# Fitting antibody loops to a helical face of thioredoxin

How do you grip a surface where nonpolar side chains sit right beside charged ones? This largely helical site on bacterial thioredoxin asks an antibody to cover the former without stranding the latter away from water or a partner.

Target sequence: MPAGSAVRDVTDDTFASEVLTESSKRPVVVDFWAPWCGPCRVLGPIIERVAAEYGGSVVLAKLNTDENPAVPSKFGIRSIPTLLIFKDGELKGSIVGFRPKSELKKRLDEALV

Starting antibody Fv: VH: QVQLVQSGAEVKKPGASVKVSCKASGYTFTTWAIHWVRQAPGQGLEWMGRIRPLSGTTKYAPRLQDRVTMTRDTSTSTVYMELSSLRSEDTAVYYCARDGPKMTPFAYWGQGTTVTVSS VL: DVVMTQSPLSLPVTLGQPASISCKSSQSLTVSNKYNFLNWFQQRPGQSPRRLIYEASKRSSGVPDRFSGSGSGTDFTLKISRVEAEDVGVYYCMQSAGMPFTFGQGTRLEIK

Modelled complex:
């Protein structure tokens, strides 16, 4: 895991504890990405800024699909970038593809009520 | 079809090292982590760690982390587990295993490699 | 580390009769009453382990329906409704909720 509080790297074998269990304490947004994915590189900084606006009450996790295929398979990830929003161990929202900041924030707020 | 084929049996003396190989086929080698699990004679199973072949990154069981090293060779689709400073209690069958989709652990197993550590 | 405790460790069974194996964990393996990170493996004599059950109750492909898993939290059970000769072997539970992954001690099923 990175040392900072804003962004965490998660893997297939840490997802249960770092996303699902963590989401019972604070909502977790998972950014499914890969190094070859141009739109992922643009979205990453944007969702980091959006998550930071929640002052630590939302965890941002990133999962590299090139070497972590099991989680994407479980949640039906068919394209990247995709964001999944977890709260209380449940999937509360899904954002497929690149979206502008205002839409990301709106969708995140809706998933967290 | 996914296959994991391991190297043959080894006999070692205490203090030596052993390196077991696991050759993968039937899927994209770099995509899936490979785990190692061992079983002492008449005993249960112990998870040793895993390696992600694309990045080469590893995670080891804390009990073994000072003695175990996992590596891979992407050109031959092979992972290796090396255990050093061998003791008699390291006598075991060593298995490699790969997860399945939908977070289904250890869907595929190698045939096992017997390592005997004796004076 | 999460400790997994199986009982019984030895289970002699008459052919055609049911068998039941208990597995208890030192920590809950259930997240939000939905995800049970508990798995069951079978190891026949001289063979590699084979996964039977994942997520506490879901049968792996090719596993006969006489095998069933149940439970949540810290208490889980594997049942075989009618034991067959091919079921001889050792059965292990394993938690995959957190690393290091840990196994129970095993339950040796034998035909008496």

Binder residues are marked HC (heavy chain) or LC (light chain) and numbered sequentially along each chain, not by an antibody scheme. All structures and binding outcomes here are computed, not measured.

## LC F to L at position 37

How does this candidate compare with the starting design, our first running best?

Result: Its predicted affinity falls far short. LC F37, in CDR-L1, rests against target A16 and L20. Leucine is also nonpolar, but probably cannot cover that patch as the broad ring does.

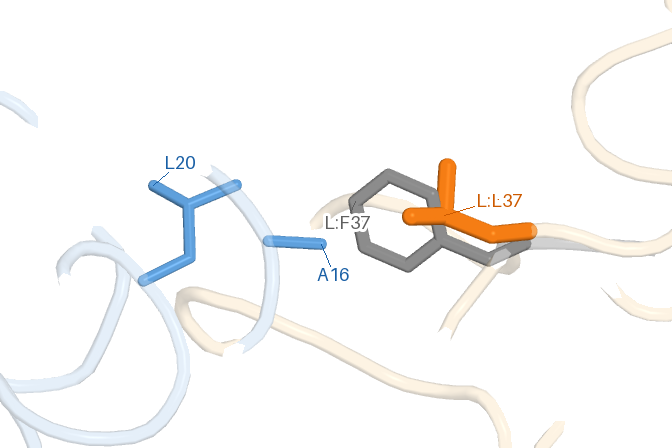
LC F to L at position 37, overlaid on the earlier pose, with the old side chain gray, the new orange, and target A16 and L20 blue. Here and below, any dashes link polar atoms that lie close in one sampled model; the discussion ignores those that don't recur across predictions.

## HC T to L at position 31

Should this candidate bind worse than the running best?

Result: Yes, far worse in the prediction. HC T31, in CDR-H1, lies against target P69. The longer leucine may crowd that spot, though no reliable complex emerges to show it.

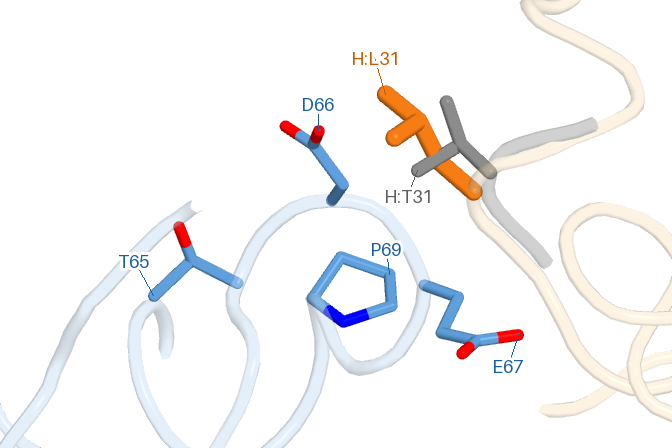
HC T to L at position 31, overlaid on the earlier pose near target D66, E67 and P69.

## LC V to D at position 31

Does this substitution damage binding?

Result: It does; modelled binding suffers badly. LC V31, in CDR-L1, touches target L20. Aspartate would press a charge against that leucine, probably losing water with no compensation.

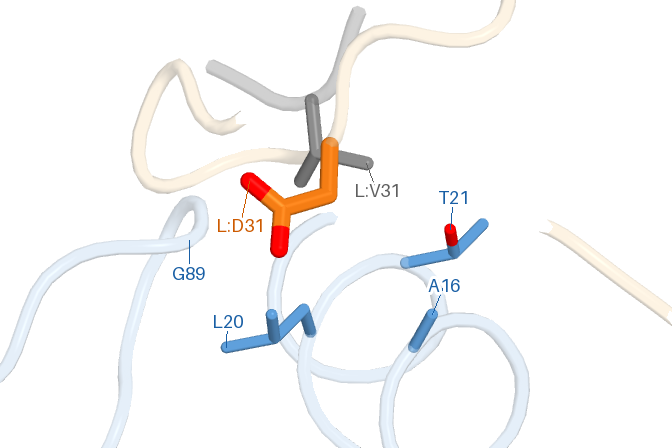
LC V to D at position 31, overlaid on the earlier pose near target L20 and T21.

## HC R to T at position 50 and K to P at position 102

Is this candidate predicted to be the better binder?

Result: No, it is predicted far worse. HC R50 forms a salt bridge with target D13, while HC K102, in CDR-H3, hydrogen-bonds through its backbone to target A70 and S73. Threonine removes the bridging charge and proline constrains the backbone, so either could be responsible.

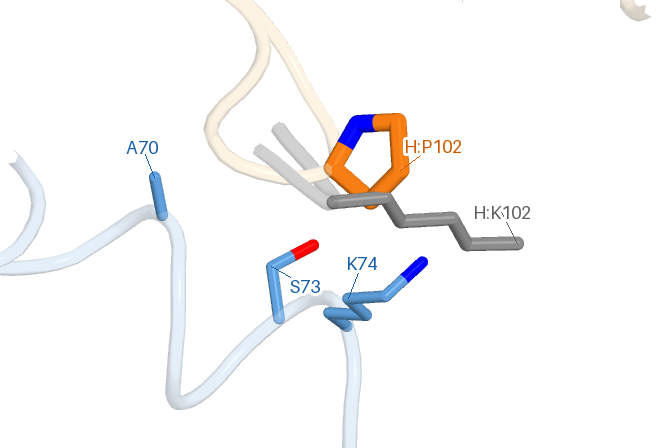
HC K to P at position 102, overlaid on the earlier pose near target A70, S73 and K74.

## LC Y to V at position 35

How does this candidate measure up to the running best?

Result: It falls far behind in computed affinity. LC Y35 spreads across target L20, K74 and F75, a span that valine is probably too short to cover.

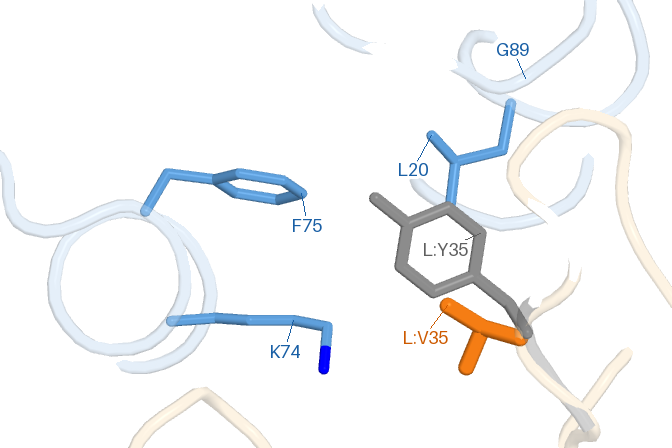
LC Y to V at position 35, overlaid on the earlier pose near target L20, K74 and F75.

## HC L to I at position 54 and G to S at position 100

Should we expect weaker binding from this pair?

Result: Yes, predicted binding is much weaker. HC L54 sits against target D66 and E67, and HC G100 grazes target A70. Isoleucine branches nearer the backbone, and serine adds bulk where there was none. Either might distort its loop.

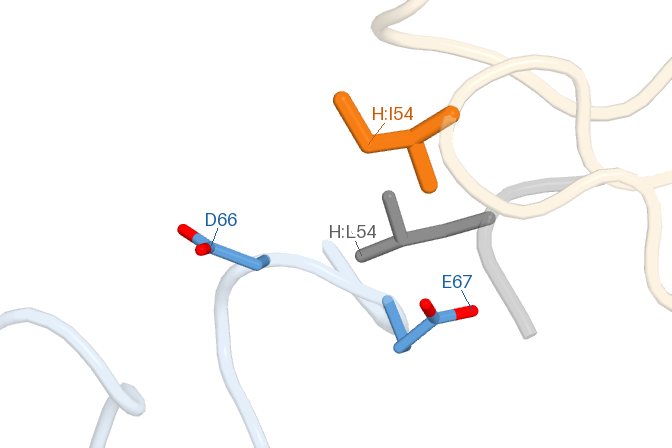
HC L to I at position 54, beside target D66 and E67.

## LC F to M at position 37 and A to M at position 97

Do these substitutions hurt binding?

Result: They do; computed binding drops sharply. The LC F37 ring on target A16 and L20 gives way to a flexible chain, while LC A97, which only brushes target A16 and S17, grows. Losing the ring would fit the earlier leucine result, but the effects cannot be separated.

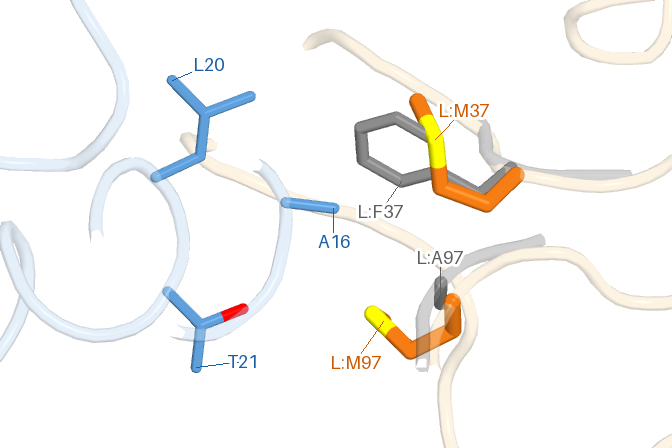
LC F to M at position 37 and A to M at position 97, overlaid on the earlier pose near target A16, L20 and T21.

## HC K to L at position 102 and M to D at position 103

Does this pair make a better predicted binder?

Result: No, a far poorer one is predicted. HC M103 nestles among target F15, A70, V71 and K74, a largely nonpolar setting where burying aspartate is probably costly. Replacing HC K102 may also disturb its packing against target S73 and K74.

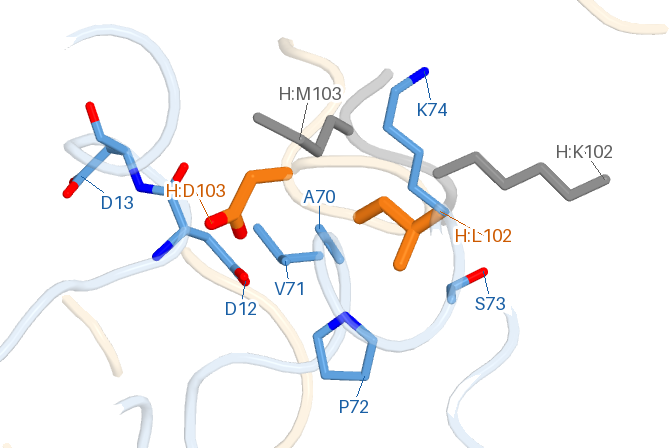
HC K to L at position 102 and M to D at position 103, overlaid on the earlier pose near target A70, V71, S73 and K74.

## LC V to W at position 31

Where does this candidate stand against the running best?

Result: Far below it in predicted affinity. Tryptophan may be too large for valine's place beside target L20. Taken with the aspartate result, this suggests that both size and polarity matter.

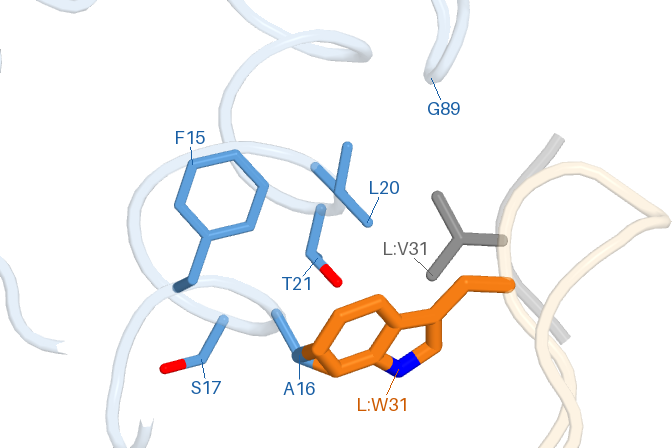
LC V to W at position 31, near target A16, L20 and T21.

## HC T to S at position 31

Should this candidate bind worse than the running best, still the starting design?

Result: No, it is expected to bind better, and it becomes the running best. Where threonine leaned on target P69, serine only skims target D66 through P69. The lighter contacts do not explain the gain, though relief of crowding would also fit leucine's poor showing here.

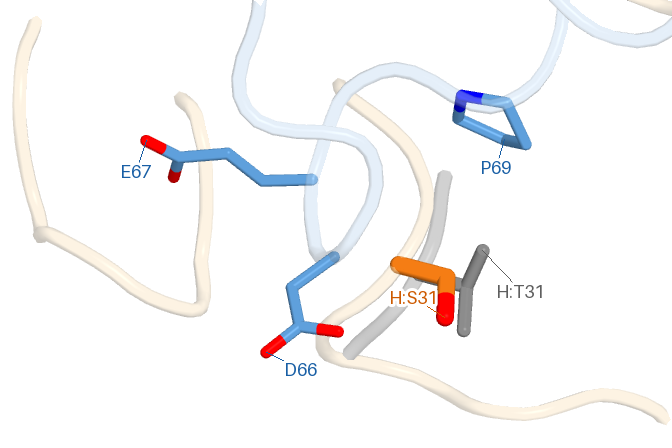
HC T to S at position 31, near target D66, E67 and P69.

## LC M to L at position 99

Does this substitution impair binding?

Result: It doesn't; modelled binding improves, and it joins HC S31 in the running best. Both side chains rest against target D13. Elsewhere, LC A97 gains a backbone-to-backbone hydrogen bond with target S17, and LC K58 no longer sits near the like charge of target K74. Leucine may help indirectly, by settling CDR-L3.

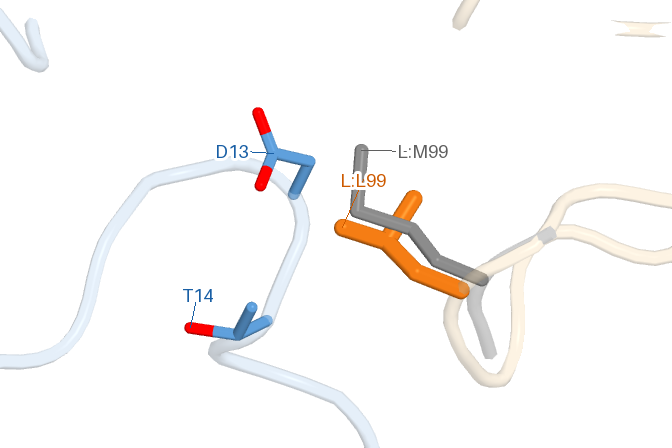
LC M to L at position 99, beside target D13 and T14.

## LC A to L at position 97

Is this candidate predicted to bind more tightly?

Result: No, it is predicted comparable, and the running best stays. Leucine keeps the backbone bond to target S17 and adds packing against target A16, but LC S32 loses its hydrogen bond to the backbone of target D88. The changes may cancel.

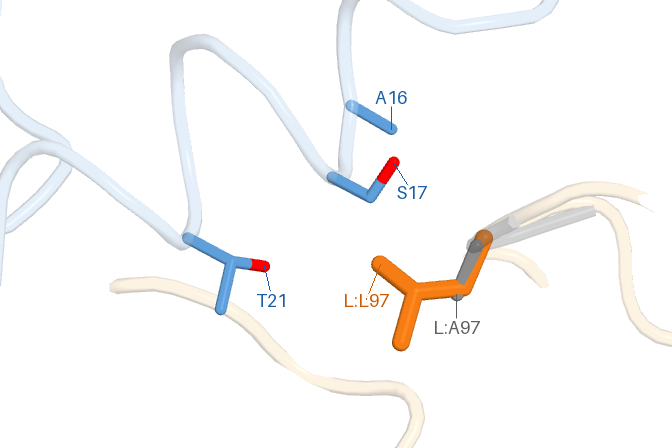
LC A to L at position 97, near target A16, S17 and T21.

## HC R to H at position 50 and LC K to Y at position 34

How does this pair compare with the running best?

Result: Its computed affinity is far lower. Histidine, shorter and mostly neutral, is unlikely to preserve the salt bridge from HC R50 to target D13. LC K34 has only glancing contact with target E90, but a bulky tyrosine there could contribute too.

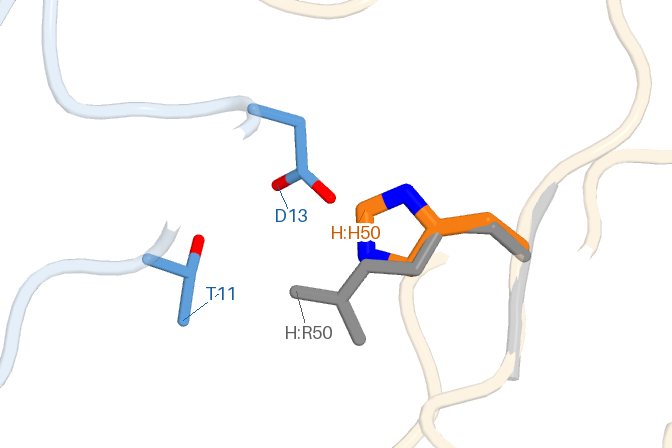
HC R to H at position 50, overlaid on the earlier pose near target T11 and D13.

## HC T to S at position 30

Should this substitution weaken binding?

Result: No, predicted binding is about the same, and it is not carried forward. Both residues scarcely reach target D66 and E67, so the missing methyl group probably matters little.

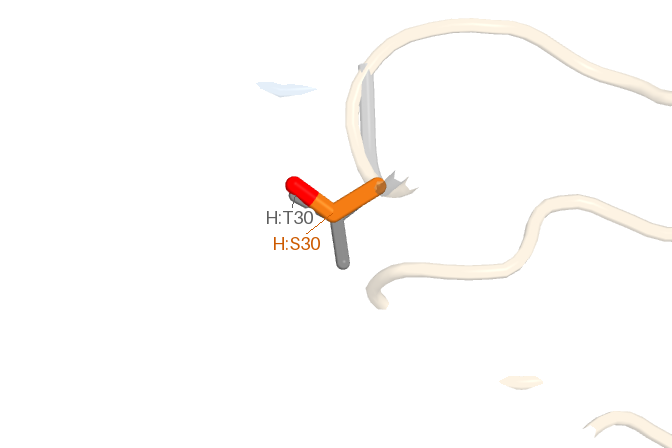
HC T to S at position 30, with no target residue close enough to draw.

## LC E to D at position 55 and L to F at position 99

Does this pair harm binding?

Result: It does; modelled binding suffers greatly. LC E55, in CDR-L2, forms a salt bridge with target K74 that the shorter aspartate may struggle to keep. Phenylalanine could also crowd target D13, where LC L99 sits. Without a dependable structure, the cause remains open.

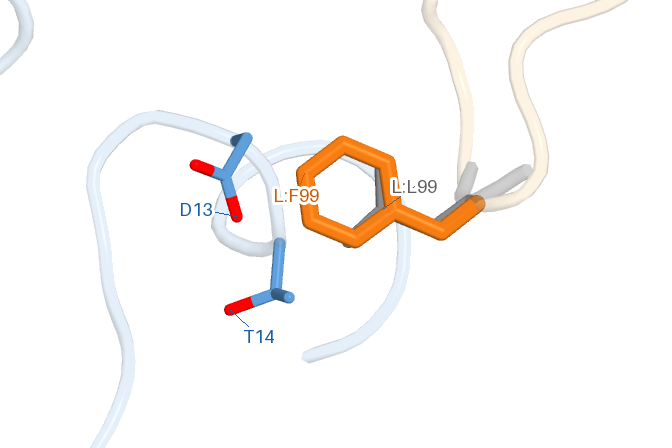
LC L to F at position 99, overlaid on the earlier pose near target D13 and T14.

## LC A to L at position 97 and F to W at position 101

Is this candidate predicted to beat the running best?

Result: Yes, it is predicted better, and both substitutions are kept. LC L97 again adds packing against target A16 and retains the bond to target S17, but now LC S32 keeps its bond to target D88. LC W101 lies against target D13, as phenylalanine did. Since LC L97 alone changed little, the gain probably comes from the larger ring or from the combination.

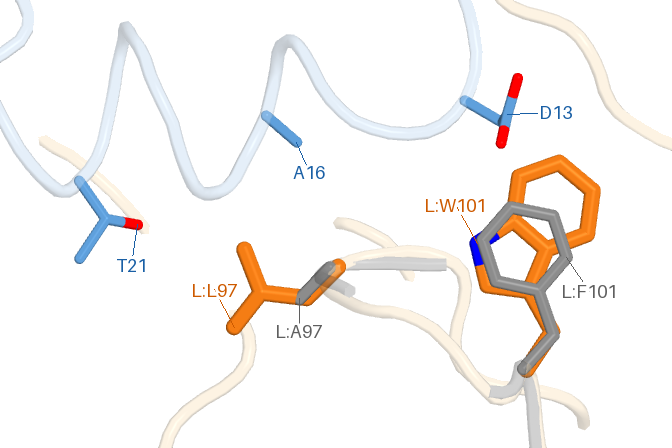
LC A to L at position 97 and F to W at position 101, near target D13, A16 and T21.

## The overall best: HC S31 with LC L97, L99 and W101

This design has a confidently modelled interface and is predicted to bind far better than the start.

Final sequence: VH: QVQLVQSGAEVKKPGASVKVSCKASGYTFTSWAIHWVRQAPGQGLEWMGRIRPLSGTTKYAPRLQDRVTMTRDTSTSTVYMELSSLRSEDTAVYYCARDGPKMTPFAYWGQGTTVTVSS VL: DVVMTQSPLSLPVTLGQPASISCKSSQSLTVSNKYNFLNWFQQRPGQSPRRLIYEASKRSSGVPDRFSGSGSGTDFTLKISRVEAEDVGVYYCMQSLGLPWTFGQGTRLEIK

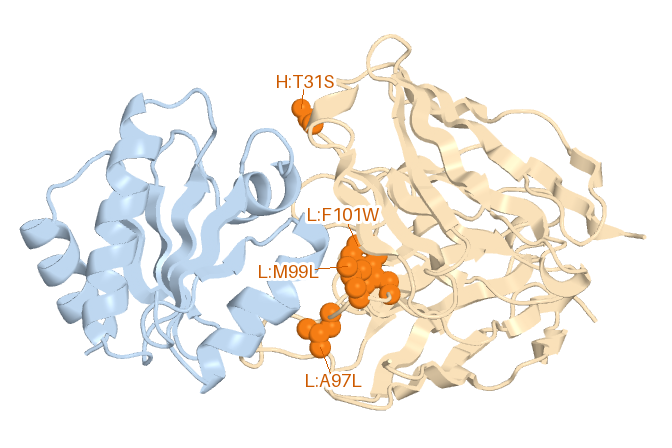
The final complex, with the target pale blue, the binder pale orange and the substituted side chains as orange spheres.

## What this target wants from a binder

The predictions favor well-fitted nonpolar cover around target A16 and L20: aromatic rings at LC 35 and 37, and a compact valine at LC 31. They also favor a small serine at HC 31 and, in CDR-L3, LC L99 together with the LC L97 and W101 pair.

The best models pair HC R50 and R52 with target D13, and LC E55 with target K74. HC K102 supplies backbone hydrogen bonds, and HC M103 occupies the nonpolar patch by target F15 and V71. Support for these individual roles is weaker, since HC R52 was never varied and the rest changed only in pairs.

The predictions argue against shrinking the CDR-L1 rings, placing aspartate or a bulky ring at LC 31, and enlarging HC 31. More tentatively, they discourage shortening the salt-bridge partners or putting a charge at HC 103.